# Nanobody design against the glutaredoxin-like protein PA3033

The surface covered by the binder runs along one helix of the target, around the loop that follows it and into a β-strand. It mixes small, nonpolar residues with several charged side chains. The target is the glutaredoxin-like domain-containing protein PA3033 from Actinomycetota, and the sequence used may represent one domain of it.

Target sequence: MLRRRPRPSSVVLLTRAGCTLCAAAEPVVARAAADAGVPLEVRDVDADPADRARWTDKVPVVLLDGVEHAYWQVDERVLRRALRV

Starting nanobody (VHH): QVQLQESGGGLVQSGGSLRLSCAASRNVDRIMIMGWYRQAPGNQRELVASIFDNGYTYYVDSVKGRFTISRDIAENTVYLQMNSLNPEDTAVYYCKGLLEVGGRPPPYWGKGTQVTVSS

Co-folded model of the target and the binder:
Amino acid sequence: MLRRRPRPSSVVLLTRAGCTLCAAAEPVVARAAADAGVPLEVRDVDADPADRARWTDKVPVVLLDGVEHAYWQVDERVLRRALRV
Amino acid sequence: QVQLQESGGGLVQSGGSLRLSCAASRNVDRIMIMGWYRQAPGNQRELVASIFDNGYTYYVDSVKGRFTISRDIAENTVYLQMNSLNPEDTAVYYCKGLLEVGGRPPPYWGKGTQVTVSS
């Protein structure tokens, strides 16, 4: 039986200016993405009305290939496992 | 095919400055992620700073305000300006790049450059 372990190909961190939880999440996400070799985009949730409508109350949000992985608090161990590091 | 080469390391007194460079041995299509890592004897290699293809930069807390990562896309070179150095910054510094070269996915590591900060 072959085991498939595809790694996510993108990480997005949705943030907002002045967000203390976002500032705390950023180093965790950036470190994990860099170590995993997965591109990271830090995106202002307020820059796109659709993002704001969907996630304004959840920032910081980590999206892996566009799918919500975590919000508010980001556990580095869990994130690294999801990135297959 | 592609190699990363660090330069700029050396011995410096506490409070001093060094500028590290990391150059790709040839032109690459895209530098997707570049980072600086360091490893002191007996420790694991740790991320110090990174710069992503969209210009976003990250720094570990212990170097914020003292170190600056930057890049020269035309020269395929990434820099780490290290100011206000202290002995705890002593380590071998490595660059790591996720580089797009004819569809190659794996990251590349440099050979490392020694930084020694004397008291």

Numbering is sequential along each chain and does not follow an antibody scheme. All structures and outcomes here are computed predictions, and none has been tested in the laboratory.

Each candidate makes one replacement in the template, meaning the best design so far. Replacements always refer to the binder, whose three variable loops are called CDR1, CDR2 and CDR3. The first template is the starting nanobody, which cannot be placed on the target with confidence.

## Candidates

Candidate 1. The Y58H variant, modelled in complex with the target, is seemingly a weaker binder than the template. A CDR2 tyrosine gives way to a smaller, more polar ring. Neither design has a dependable position on the target, so contacts cannot explain the difference, and Y58 stays.

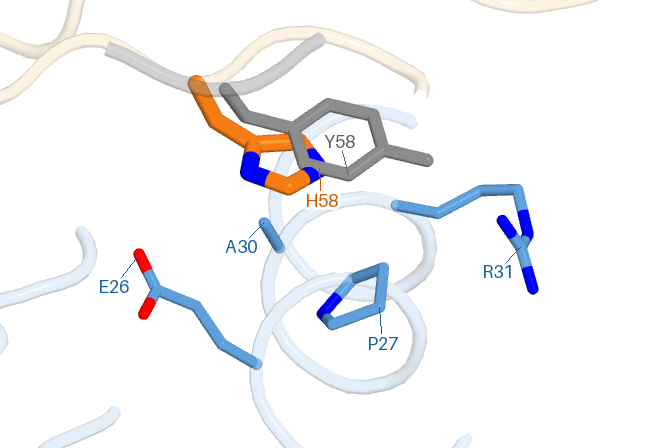
Y58H near target E26, P27, A30 and R31, with the old side chain in gray, the new one in orange and target residues in blue. Here and below, any dashes link polar atoms that lie close in one sampled model; the discussion ignores those that don't recur across predictions.

Candidate 2. F52V is predicted to give a worse binder. The replacement trades an aromatic ring in CDR2 for a short, branched side chain. The complex is uncertain both before and after, which leaves no particular interaction to blame.

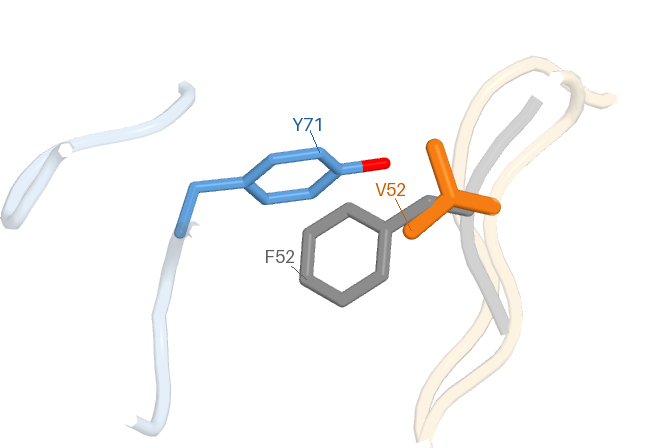
F52V with target Y71, the old binder overlaid on the new pose.

Candidate 3. The takeaway for F52I is that predicted binding deteriorates. Isoleucine is a little larger than valine but also lacks the flat ring of phenylalanine. The binder still finds no settled position, and the starting design remains the template.

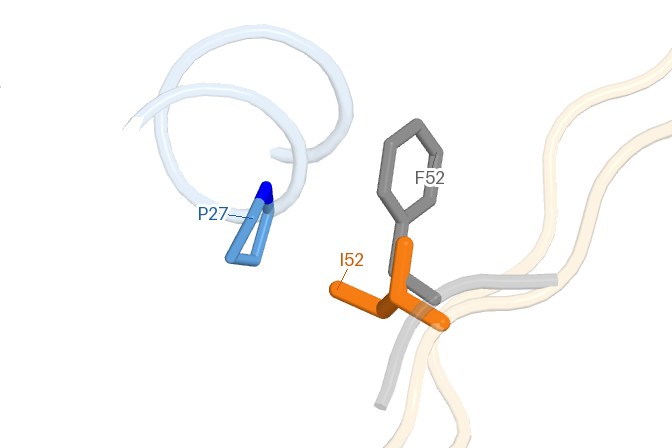
F52I with target P27, the old binder overlaid on the new pose.

Candidate 4. Modelled with the target, the V28I variant appears to be a far stronger binder. The nanobody now takes up a defined position, yet its I28, in CDR1, makes no lasting contact with the target. Other binder residues form the interface: I33 lies on the target loop, F52 spans the helix end and strand, and N54 hydrogen-bonds to the strand. The extra methylene may help shape CDR1, although the contacts do not establish a cause. V28I is carried into the template.

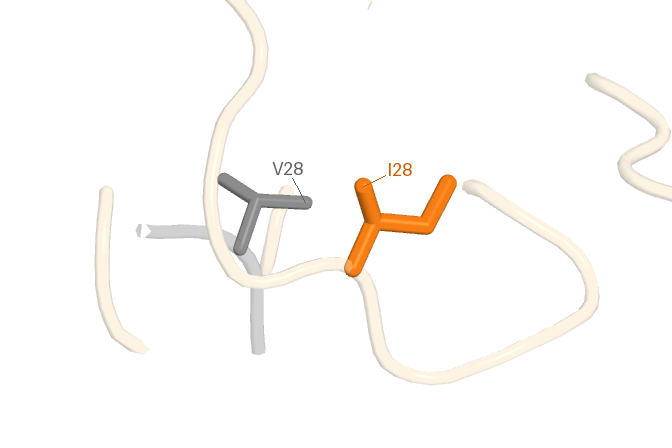
V28I, with no target residue close enough to be drawn.

Candidate 5. N54T probably makes a worse binder, according to the prediction. Like asparagine, threonine at this CDR2 position hydrogen-bonds to the backbone of target L40, and it also touches target E41. Binder Y37 and K96 gain hydrogen bonds to the backbone of target A34, and binder L47 comes to rest against that alanine. However, binder I33 loses its packing on target G37, V38 and P39. This suggests that covering the loop is worth more than the added contacts, and N54 stays.

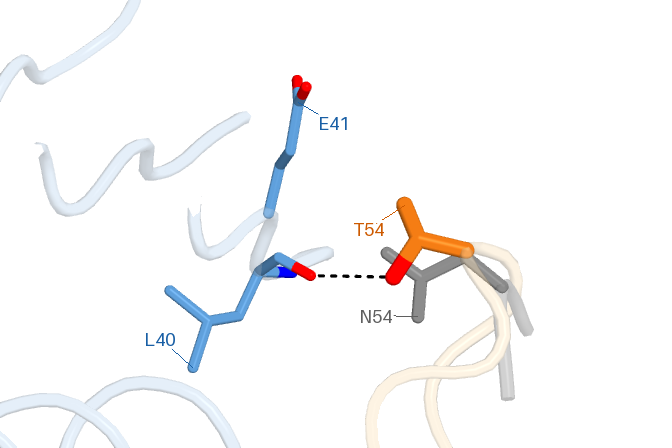
N54T beside target L40 and E41.

Candidate 6. With F52A, predicted binding deteriorates sharply. In the template, the phenylalanine ring lies across target A33, A34, P39 and L40, a nonpolar patch where helix and strand meet. A lone methyl group presumably leaves most of this patch uncovered, and the variant can no longer be placed reliably.

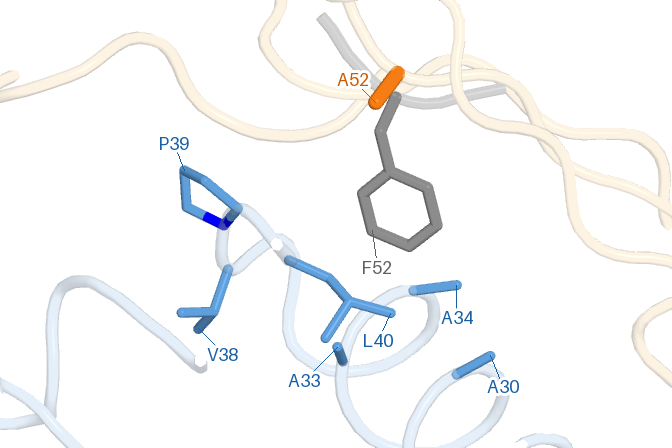
F52A overlaid on the earlier pose, with target A33, A34, P39 and L40.

Candidate 7. The L98V variant looks like a much stronger binder in the modelled complex. Both leucine and valine at this CDR3 position rest on target G37. Elsewhere, binder Y56 gains packing against target A30, while binder Y58 loses a hydrogen bond to target R31. Glycine has no side chain, so the shorter valine may let the binder settle more snugly against the loop. L98V joins V28I in the template.

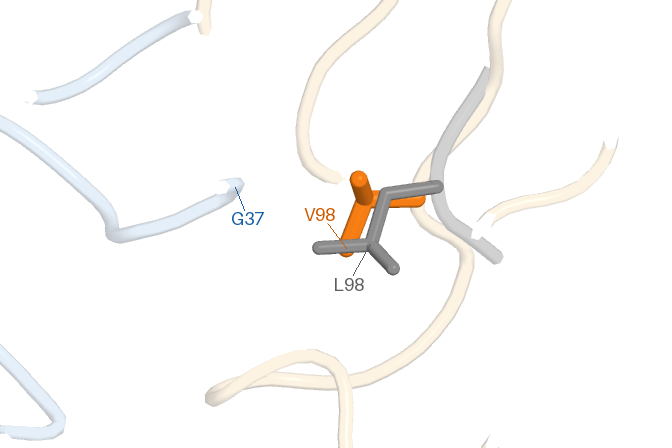
L98V beside target G37.

Candidate 8. N54D is expected to give a far worse binder. The template's asparagine hydrogen-bonds to the backbone of target L40, whereas the variant has no clear binding position. Aspartate is similar in shape, but it is negatively charged and cannot normally donate a hydrogen bond. Either difference could matter beside the strand, where target E41 is also acidic.

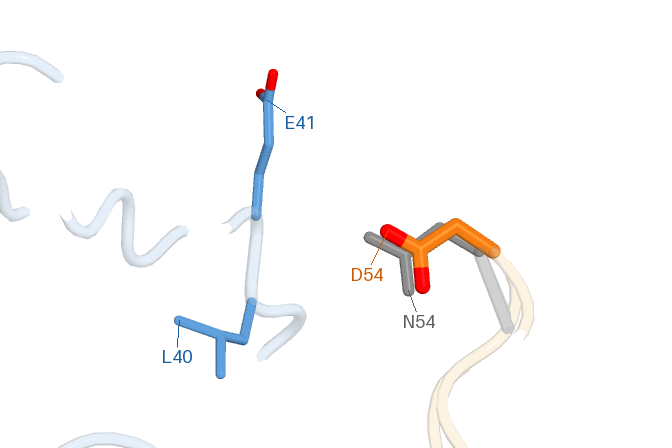
N54D overlaid on the earlier pose, with target L40 and E41.

Candidate 9. For Y56M, computed binding falls steeply. This CDR2 tyrosine hydrogen-bonds to target E26 and lies against E26, A30, L40 and V42, bridging helix and strand. Methionine keeps some hydrophobic bulk but offers neither a rigid ring nor a hydroxyl, which may be why the complex becomes uncertain.

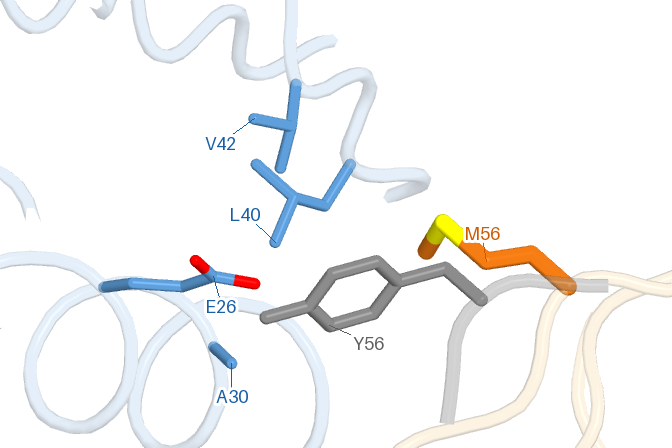
Y56M among target E26, A30, L40 and V42.

Candidate 10. The F52L variant, as modelled, seems a much weaker binder. Leucine replaces the ring that covers target A33, A34, P39 and L40, and no dependable complex emerges. Together with the valine, isoleucine and alanine results, this suggests that being nonpolar is not enough and that the patch suits a broad, flat side chain.

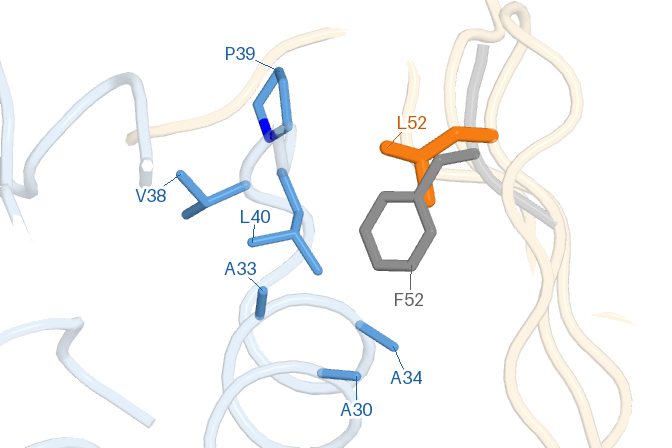
F52L overlaid on the earlier pose, with target A33, A34, P39 and L40.

Candidate 11. Y58N is predicted to make the binder far worse. The template's tyrosine lies along the target helix against P27, A30 and R31, and with asparagine the binder loses its defined position. Because Y58 no longer hydrogen-bonds to R31 in this template, its value probably lies in the surface that its ring covers.

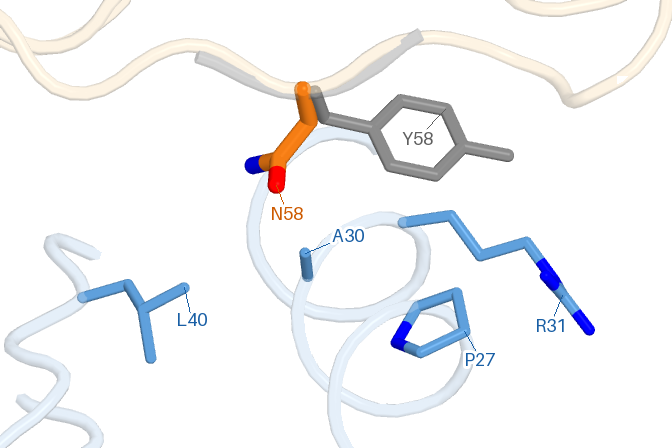
Y58N overlaid on the earlier pose, with target P27, A30, R31 and L40.

Candidate 12. The takeaway for I33K is a large loss of predicted binding. The CDR1 isoleucine sits on target G37, V38 and P39, none of which offers a countercharge for lysine. The cost of burying a charge there is a plausible reason why the variant has no reliable placement.

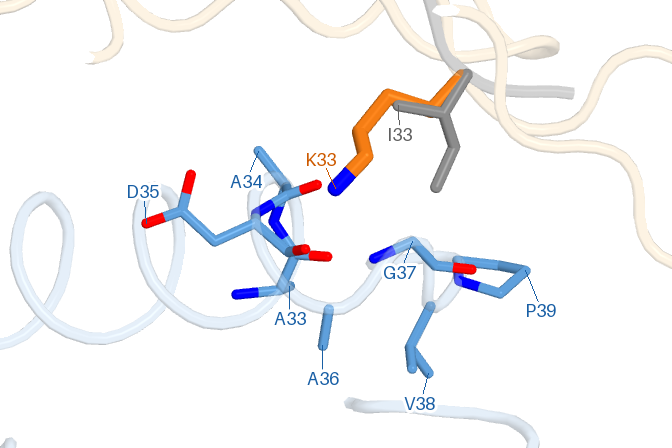
I33K overlaid on the earlier pose, with target A33 through P39.

Candidate 13. In the modelled complex, the K96N variant is seemingly a weaker binder. The CDR3 lysine hydrogen-bonds to the backbone of target D35 at the end of the helix, while asparagine makes no persistent contact. Asparagine can also donate hydrogen bonds, but it is probably too short to reach.

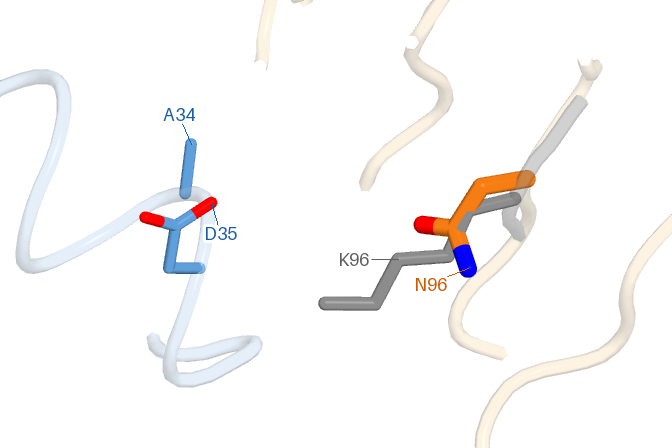
K96N near target A34 and D35.

Candidate 14. K96F comes out of the prediction as a far worse binder. Phenylalanine cannot reproduce the lysine's hydrogen bond to the backbone of target D35, and the binder's position becomes uncertain. The penalty is larger than with asparagine, perhaps because a rigid, bulky ring also fits poorly at the helix end. The template keeps K96.

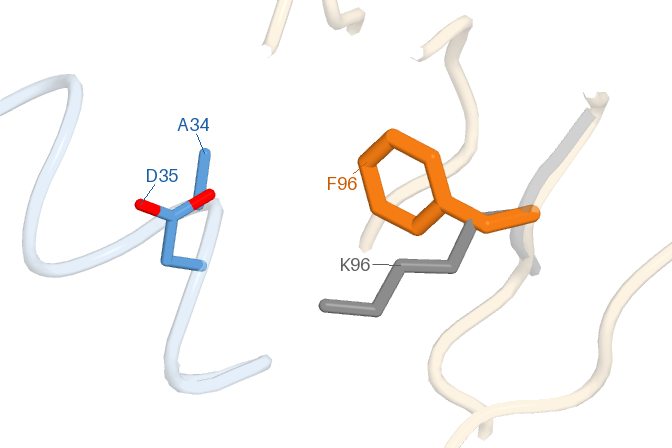
K96F overlaid on the earlier pose, with target A34 and D35.

Candidate 15. With R30S, predicted binding holds about steady. Neither arginine nor serine at this CDR1 position keeps up a contact with the target, which is consistent with so large a change in size and charge having little effect. The replacement is not carried forward.

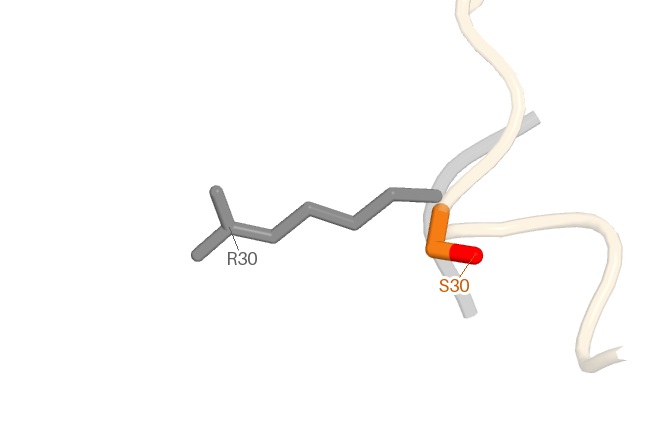
R30S, with no target residue near enough to be drawn.

Candidate 16. The F52H variant appears to bind much more weakly when modelled with the target. Histidine still touches target P39 and L40 and adds a hydrogen bond to the L40 backbone, but it gives up A33 and A34. Binder L47 picks up contact with target A34, while binder Y58 slips off target R31. The smaller, polar ring apparently serves only the strand side of the patch, and the new bond does not make up for the lost helix packing.

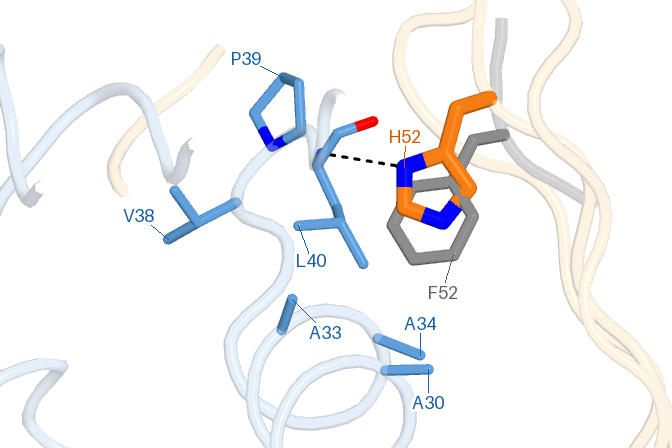
F52H among target A30, A33, A34, V38, P39 and L40.

Candidate 17. Y56W is expected to yield a far worse binder. Tryptophan preserves the packing on target A30, L40 and V42 but loses both the hydrogen bond and the packing with target E26. Aromatic bulk alone therefore seems insufficient, and the way tyrosine reaches the glutamate is probably important.

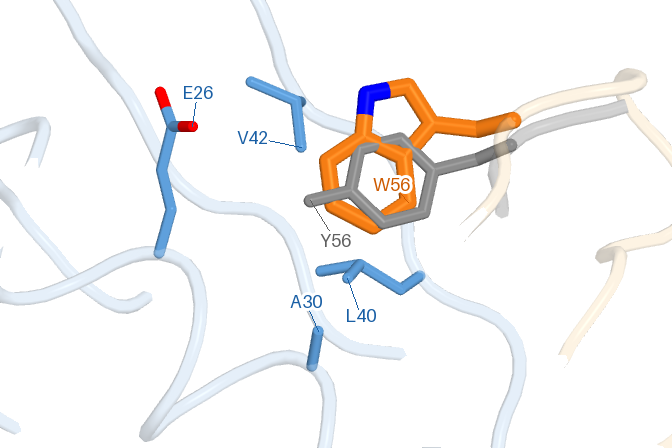
Y56W among target E26, A30, L40 and V42.

Candidate 18. For Y56N, computed binding deteriorates greatly. The variant has no settled place on the target. Asparagine is a hydrogen-bond donor, but it is likely too short to reach target E26 and too small to cover A30, L40 and V42 as tyrosine does.

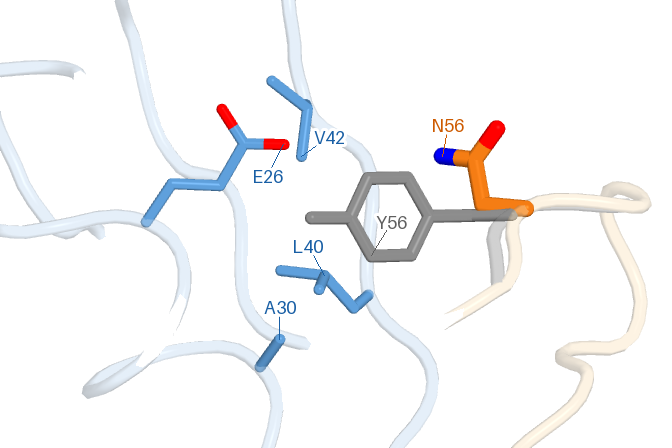
Y56N overlaid on the earlier pose, with target E26, A30, L40 and V42.

Candidate 19. The Y56R variant, modelled against the target, is seemingly a far weaker binder. Arginine could in principle pair with target E26, yet no reliable complex results. Its flexible, charged side chain is presumably a poor substitute for a ring lying on target A30, L40 and V42. The template keeps Y56.

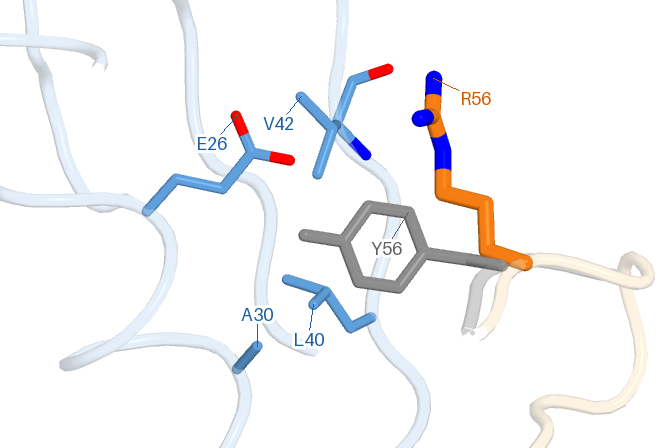
Y56R overlaid on the earlier pose, with target E26, A30, L40 and V42.

## Resulting design

The best design overall is V28I/L98V. It is predicted to bind far better than the starting nanobody, and its interface is modelled with confidence.

Final sequence: QVQLQESGGGLVQSGGSLRLSCAASRNIDRIMIMGWYRQAPGNQRELVASIFDNGYTYYVDSVKGRFTISRDIAENTVYLQMNSLNPEDTAVYYCKGVLEVGGRPPPYWGKGTQVTVSS

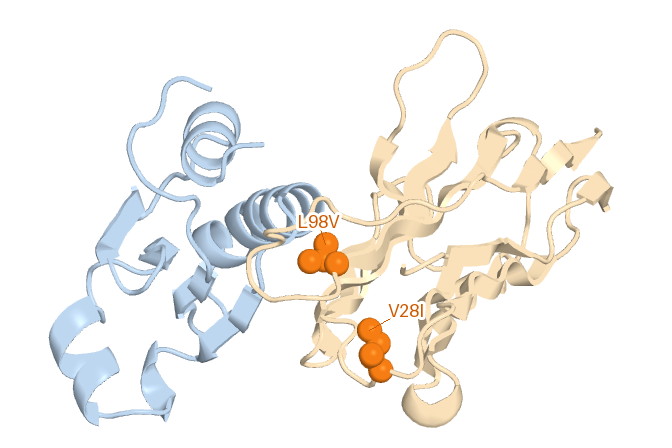
The whole final complex, with the target in pale blue, the binder in pale orange and the side chains that differ from the start as orange spheres.

## What this target wants from a binder

The predictions favor an aromatic CDR2 laid across the target's helix and strand. Binder position 52 does best with phenylalanine over target A33, A34, P39 and L40. Position 56 calls for tyrosine, which combines nonpolar packing with a hydrogen bond to target E26, and position 58 for another tyrosine along the helix.

Around these rings, the predictions favor hydrogen bonds to the target backbone, from a neutral asparagine at binder position 54 to L40 and from a long lysine at 96 to D35. The target loop around G37 suits compact, branched, nonpolar side chains, namely binder I33 and V98. Isoleucine is also preferred to valine at binder position 28, apparently through an indirect effect.

Other modelled contacts are not probed by any replacement, so their importance is unknown. In the binder framework, Y37 hydrogen-bonds to target D35 and L47 rests on target R31. In CDR3, V101 touches target S9 and P39, and the backbone of G102 hydrogen-bonds to target R7.

The predictions argue against shrinking or swapping the CDR2 rings, putting lysine at binder position 33 or aspartate at 54, and replacing K96 with a short or aromatic side chain. They also disfavor gaining hydrogen bonds at the expense of the nonpolar packing made by binder I33 and F52.